Our target is a STAS/SEC14 domain-containing protein from Chloroflexota. The site is built mostly from helices, with strand and loop residues alongside, and it mixes hydrophobic side chains with polar and charged ones.

Here is the target: MKPITLTDNEYIVVEYLPDRKCIRHEIRKPIGGQVLRDALNSGTEALKKYGACKWISDDRKNGELSAEDREWGFNDWNRRTIEAGWKYWALVVPEAIIAAGSMIPTINMLYELGLRVMVFSTAEEAFAWLEKMQA

And here is our starting binder, a nanobody: QVQLQESGGGLVQAGGSLRLSCAASGSGASGAPMGWYRQAPGKEREFVAAIFWNGSAGYRDSVKGRFTISRDNAKNTVYLQMNSLKPEDTAVYYCAAALVSALYMYTYWGQGTQVTVSS

Modelled complex:
Amino acid sequence: MKPITLTDNEYIVVEYLPDRKCIRHEIRKPIGGQVLRDALNSGTEALKKYGACKWISDDRKNGELSAEDREWGFNDWNRRTIEAGWKYWALVVPEAIIAAGSMIPTINMLYELGLRVMVFSTAEEAFAWLEKMQA
Amino acid sequence: QVQLQESGGGLVQAGGSLRLSCAASGSGASGAPMGWYRQAPGKEREFVAAIFWNGSAGYRDSVKGRFTISRDNAKNTVYLQMNSLKPEDTAVYYCAAALVSALYMYTYWGQGTQVTVSS
Repeated sequence: MKPITLTDNEYIVVEYLPDRKCIRHEIRKPIGGQVLRDALNSGTEALKKYGACKWISDDRKNGELSAEDREWGFNDWNRRTIEAGWKYWALVVPEAIIAAGSMIPTINMLYELGLRVMVFSTAEEAFAWLEKMQA
Repeated sequence: QVQLQESGGGLVQAGGSLRLSCAASGSGASGAPMGWYRQAPGKEREFVAAIFWNGSAGYRDSVKGRFTISRDNAKNTVYLQMNSLKPEDTAVYYCAAALVSALYMYTYWGQGTQVTVSS
């Protein structure tokens, strides 16, 4: 089945993948503000609409988020999206971010709270991991 | 920015109890998953317990049944009630807040509070 486009602009594409029952986004260049919020909200609404629980974030081309965008993400978007059924998160980032190990404490905390997270340097690995996760 | 301040550590005999507190301040503190980590000398920092804004909690297996995490959202404070303490629980306990979005995640840490359990 063809992907369903939820958002597509110069900064980001957000899609629902019916064959994988998965939300996917890919950042094309550094994103922030309302453009970011509208894109992420379209994915959250699709989680609810399609009864999905899997999300791939391809963030390899993003820059540093502003403090305001980070705070919106965890104070507003994160909560709503977990309540919408988010269970599995595959995050694709540059290898240097993985090597720093800075994400490990949060990944462990989220695991114990019910959000399974894994970090990858390629989209192919992220998709392979999510195929193993039970819906 | 989130700032975390722990309190309630100290010296206690095995079998005793302590209650740790972590007060969170700064923008964004009220919605974050929060929890506790601990680090004994020469060991890696390890997960202890965490709690969502809605009261759902998770625990390291070795503390289940002995430790209880709770949160008071009005005060932006999380608590760790530690009962039936063992010498193996001796560590610096760190409060943590996890800032999560679909893009990145960040951990804010407190400065730590020492818990010492004597045999």

Numbering runs sequentially along each chain, with no antibody scheme. Every structure and binding effect here is computed, not measured. Each design mutates the best one so far, which we call the parent.

## Ser30 to Asn

According to the prediction, Ser30 to Asn makes the binder no better or worse at holding the target. In CDR1, serine only grazes target Arg79, while asparagine makes a backbone hydrogen bond to it. That brings no evident benefit, so we keep serine.

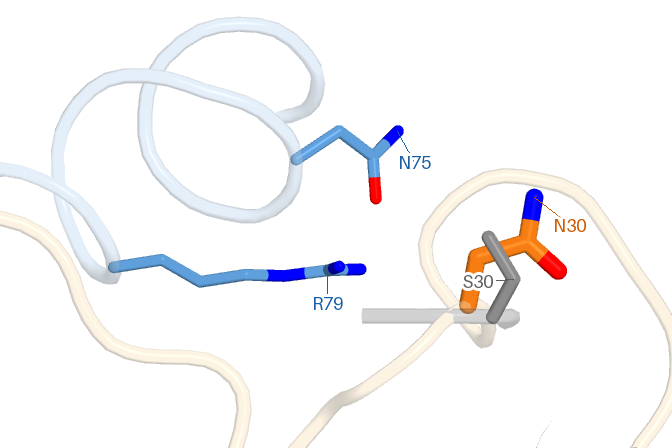
Ser30 to Asn, with the old side chain gray, the new one orange, and target Asn75 and Arg79 blue. In every panel, a dashed line is a polar contact in that particular model; the text follows the consensus of the predictions, so the two can differ.

## Ser56 to Ile, Val100 to Phe

The binder carrying Ser56 to Ile and Val100 to Phe outperforms the parent in predicted binding. In CDR3, valine rests against target Asn78, Trp89 and Leu110. Phenylalanine keeps these, reaches target Ile82, Trp86 and Leu115, and adds a backbone hydrogen bond to Asn78. Binder position 56 just brushes target Leu113 either way. The ring plausibly fills a hydrophobic pocket, though this design cannot separate the mutations. Both go forward.

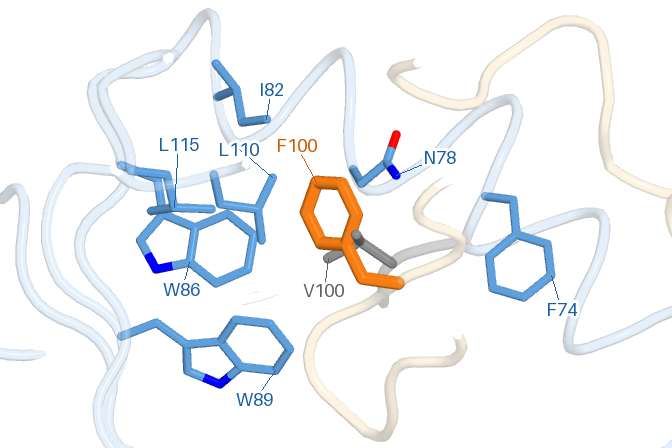
Val100 to Phe among target Asn78, Trp86, Trp89 and Leu115.

## Ala50 to Leu, Ile56 to Leu

When you put Ala50 to Leu and Ile56 to Leu into CDR2, predicted affinity falls sharply. Alanine sits against target Met109 and Leu113, where leucine may not fit. But the variant has no reliable modelled placement, and either mutation could be responsible. The parent stays.

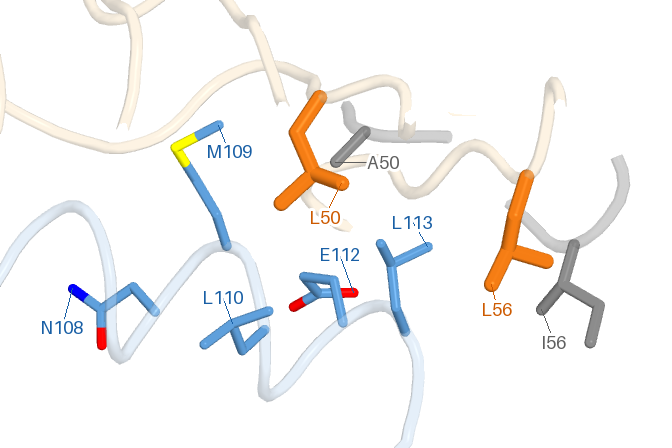
Ala50 to Leu and Ile56 to Leu, with target Met109, Glu112 and Leu113.

## Met34 to Leu

The Met34 to Leu variant's affinity is estimated to be higher than the parent's. Both side chains only skim target Met109, while neighbouring binder Pro33 gains contact with target Leu113. The effect may therefore be indirect, through how CDR1 settles. We keep leucine.

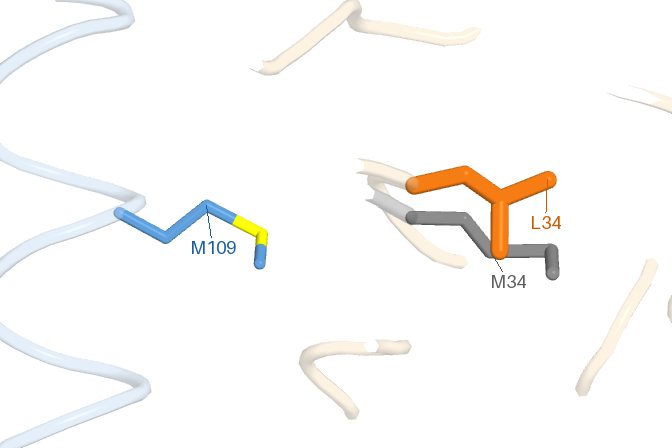
Met34 to Leu beside target Met109.

## Leu103 to Gly

Leu103 to Gly leaves the predicted hold on the target about the same. This CDR3 position trades packing against target Leu36 and Leu65 for a backbone hydrogen bond to Asp59, and its neighbours lose some contacts. Perhaps gains and losses cancel. Leucine stays.

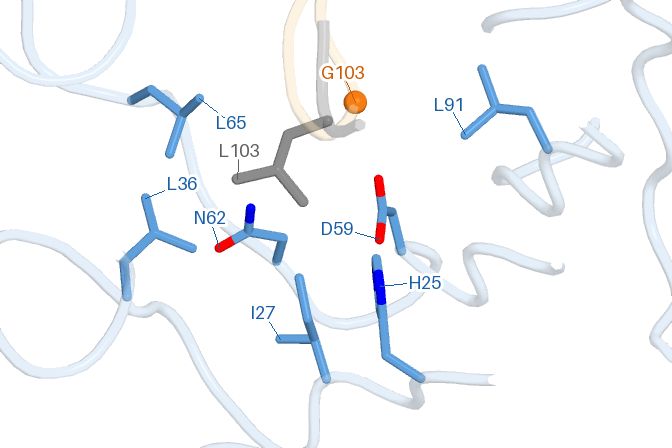
Leu103 to Gly, with target Leu36, Asp59 and Leu65.

## Phe100 to Pro

With Phe100 to Pro, the binder falls far short of the parent in modelled binding. Proline touches target Phe74, Trp89 and Leu110, but no longer reaches Ile82, Trp86 or Leu115. It probably underfills the pocket, and its rigid backbone may reshape the loop. We keep phenylalanine.

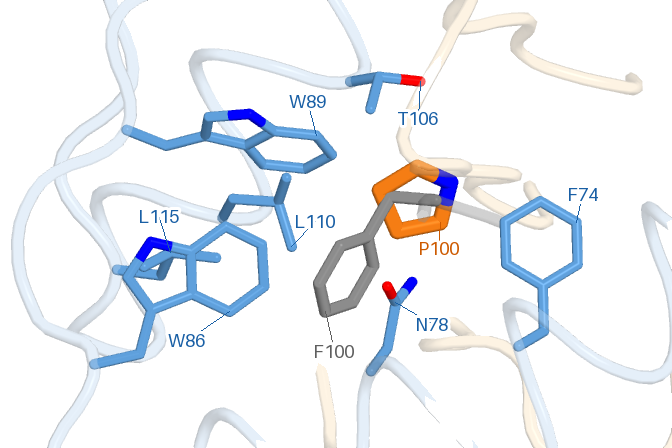
Phe100 to Pro among target Phe74, Trp86, Trp89 and Leu110.

## Ser101 to Ala, Met105 to Leu

Put Ser101 to Ala and Met105 to Leu into CDR3, and computed affinity rises. Alanine keeps target Phe74 but lets go of Gly73 and Trp77. Leucine keeps target Trp89, Met103 and Thr106 but loses Ile107. Between them, binder Ala102 picks up target Leu65, and binder Leu103 picks up target Asp59 and Val93. The loop may be seating better, though we cannot credit either mutation alone. This becomes the parent.

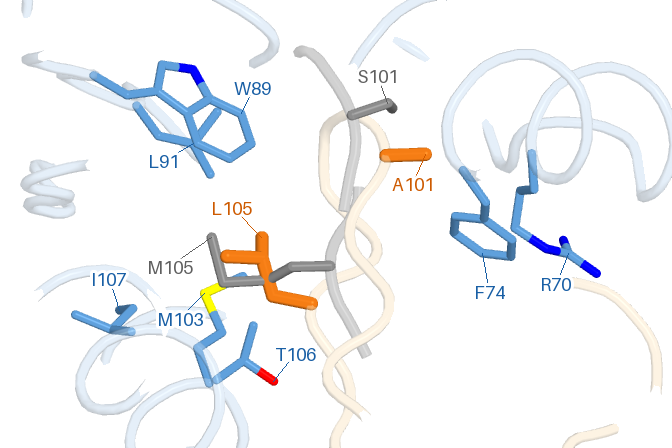
Ser101 to Ala and Met105 to Leu, with target Phe74, Trp89, Met103 and Thr106.

## Gly35 to Trp, Trp53 to Glu

With Gly35 to Trp and Trp53 to Glu, estimated affinity is far below the parent's. Binder Gly35 lies at the edge of target Met109, and binder Trp53 leans on target Arg79 and Ile82. No trustworthy complex emerges for the variant, so crowding at 35 and lost packing at 53 are only guesses. Neither mutation is kept.

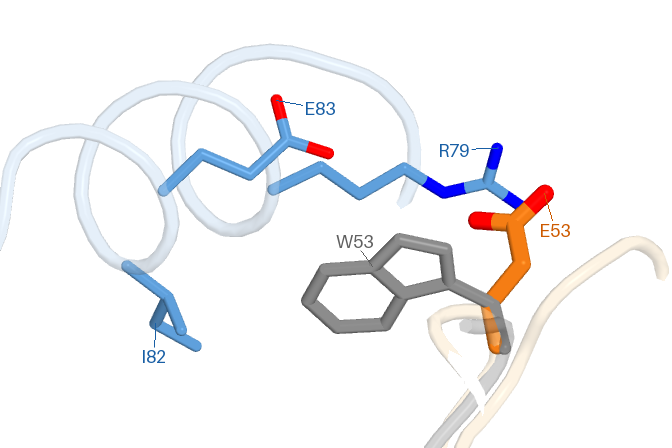
Trp53 to Glu, laid onto the parent's pose, with target Arg79, Ile82 and Glu83.

## Ser30 to Ala

By prediction, Ser30 to Ala makes little difference to binding. In this parent, serine hydrogen-bonds to target Asn75 and, through its backbone, to Arg79. Alanine merely brushes Asn75, which suggests those bonds contribute little. The parent stands.

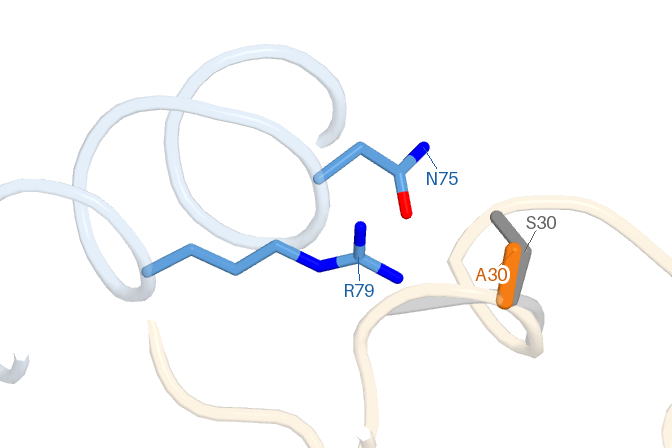
Ser30 to Ala beside target Asn75 and Arg79.

## Leu103 to Val

The binder carrying Leu103 to Val underperforms the parent in predicted binding. Valine keeps target Asp59 and exchanges Val93 for Leu65, while binder Thr107 loses a backbone hydrogen bond to target Thr106. Glycine is tolerated here in an earlier parent, so valine's branching near the backbone may matter more than its smaller size. We keep leucine.

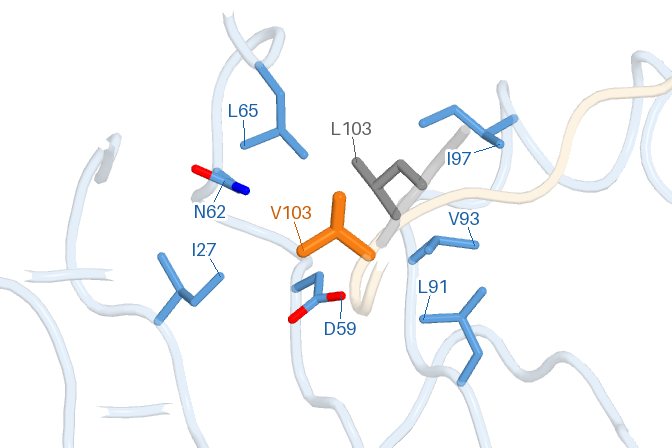
Leu103 to Val, with target Asp59, Leu65 and Val93.

## Ala101 to Leu, Ala102 to Val

When you introduce Ala101 to Leu and Ala102 to Val, expected affinity holds. Leucine adds target Leu65, Gly73 and Trp77 to the existing Phe74 contact, and valine swaps target Leu65 for Leu40 and Asp59. Touching more of the target is not automatically an improvement, and the alanines stay.

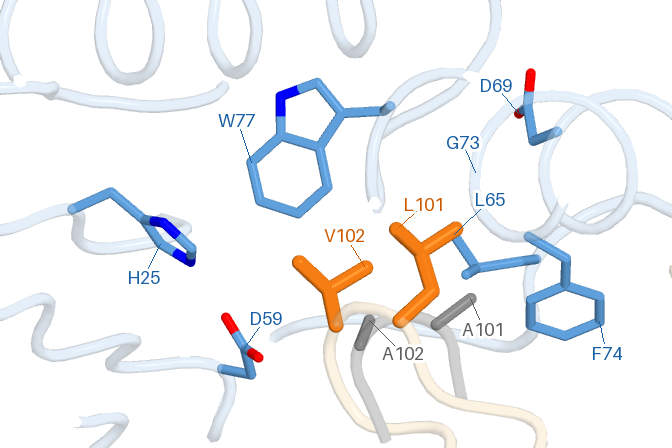
Ala101 to Leu and Ala102 to Val, with target Asp59, Leu65, Phe74 and Trp77.

## Leu105 to Glu

The Leu105 to Glu variant's affinity is estimated to be far lower than the parent's. Glutamate meets the same target residues, Trp89, Met103 and Thr106. The likely problem is chemistry: a charged group gives up water to enter largely nonpolar surroundings, with no opposite charge among those partners. Leucine remains.

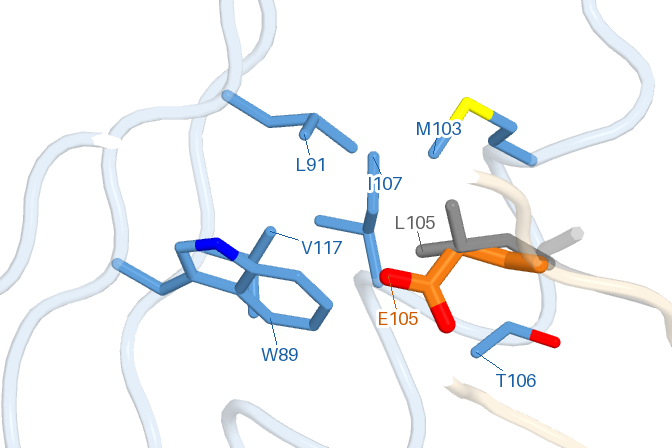
Leu105 to Glu among target Trp89, Met103 and Thr106.

## Phe100 to Tyr

According to the prediction, Phe100 to Tyr makes the binder worse at holding the target. Tyrosine keeps the ring's contacts with target Asn78, Trp86, Trp89, Leu110 and Leu115, so these don't explain the drop. Its hydroxyl may be awkward to bury, or may nudge CDR3, where other contacts shift. Phenylalanine stays.

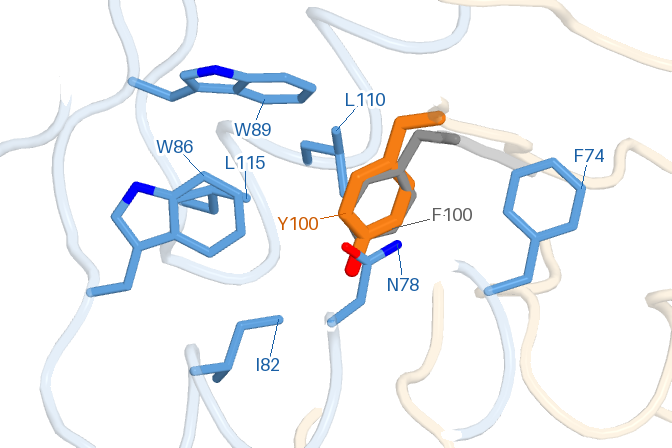
Phe100 to Tyr among target Asn78, Trp86, Trp89 and Leu115.

## Tyr59 to Asn, Thr107 to His

Carrying Tyr59 to Asn and Thr107 to His, the binder trails the parent in computed binding. Binder position 59 hardly meets target Glu112 either way. Histidine still touches target Pro105 and hydrogen-bonds to Thr106, but the bond from its own backbone is gone. That loss may matter, though neither mutation is tested alone. We keep the parent.

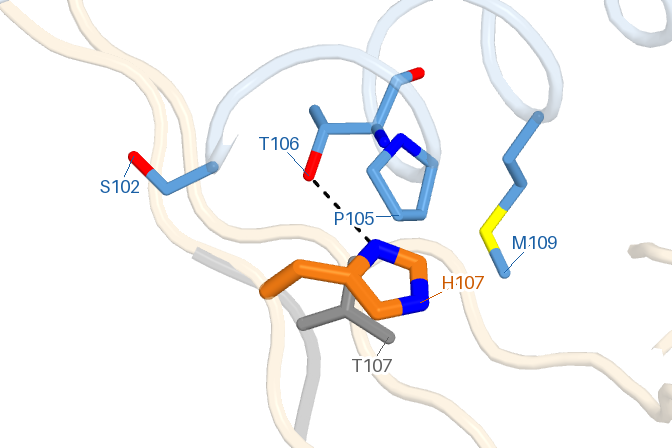
Thr107 to His beside target Pro105 and Thr106.

## Phe100 to Val

When you turn Phe100 back to Val, predicted affinity falls steeply. Valine retains target Asn78, Trp89 and Leu110 but cannot reach Trp86 or Leu115. Here the mutation stands alone, which supports the idea that the ring drives the earlier gain made alongside Ser56 to Ile. The parent stays.

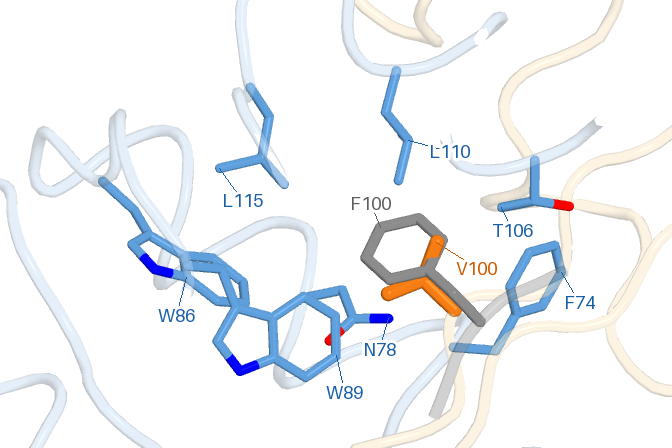
Phe100 to Val among target Trp86, Trp89, Leu110 and Leu115.

## What the target wants

Our best design carries Met34 to Leu, Ser56 to Ile, Val100 to Phe, Ser101 to Ala and Met105 to Leu, and it is predicted to bind far better than the start.

Here is its sequence: QVQLQESGGGLVQAGGSLRLSCAASGSGASGAPLGWYRQAPGKEREFVAAIFWNGIAGYRDSVKGRFTISRDNAKNTVYLQMNSLKPEDTAVYYCAAALFAALYLYTYWGQGTQVTVSS

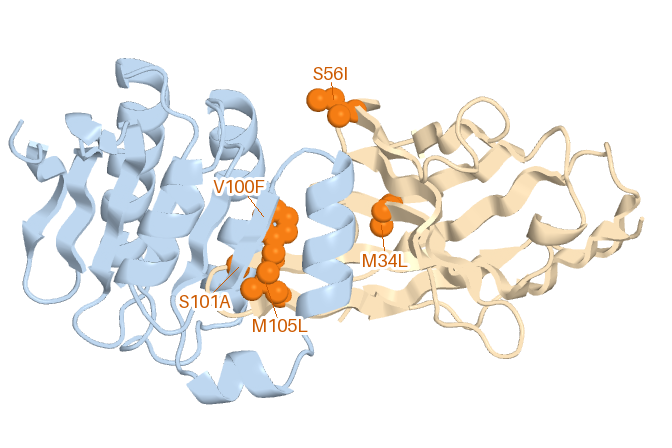
The whole final complex, with the target pale blue, the binder pale orange, and side chains that differ from the start as orange spheres.

So what do the predictions favor? Above all, they favor a hydrophobic CDR3. At binder position 100, phenylalanine suits the pocket lined by target Trp86, Trp89, Leu110 and Leu115, with tyrosine worse and valine or proline far worse. Binder position 105 wants a nonpolar side chain such as leucine against target Trp89 and Met103, so avoid glutamate there.

Around that core, the predictions prefer leucine to methionine at binder position 34, and to valine at 103. Positions 30, 101 and 102 are more forgiving. Finally, on the evidence of paired mutations only, they favor keeping binder Trp53 against target Arg79 and Ile82, keeping binder Thr107 bonded to target Thr106, and avoiding bulk at binder positions 35 and 50.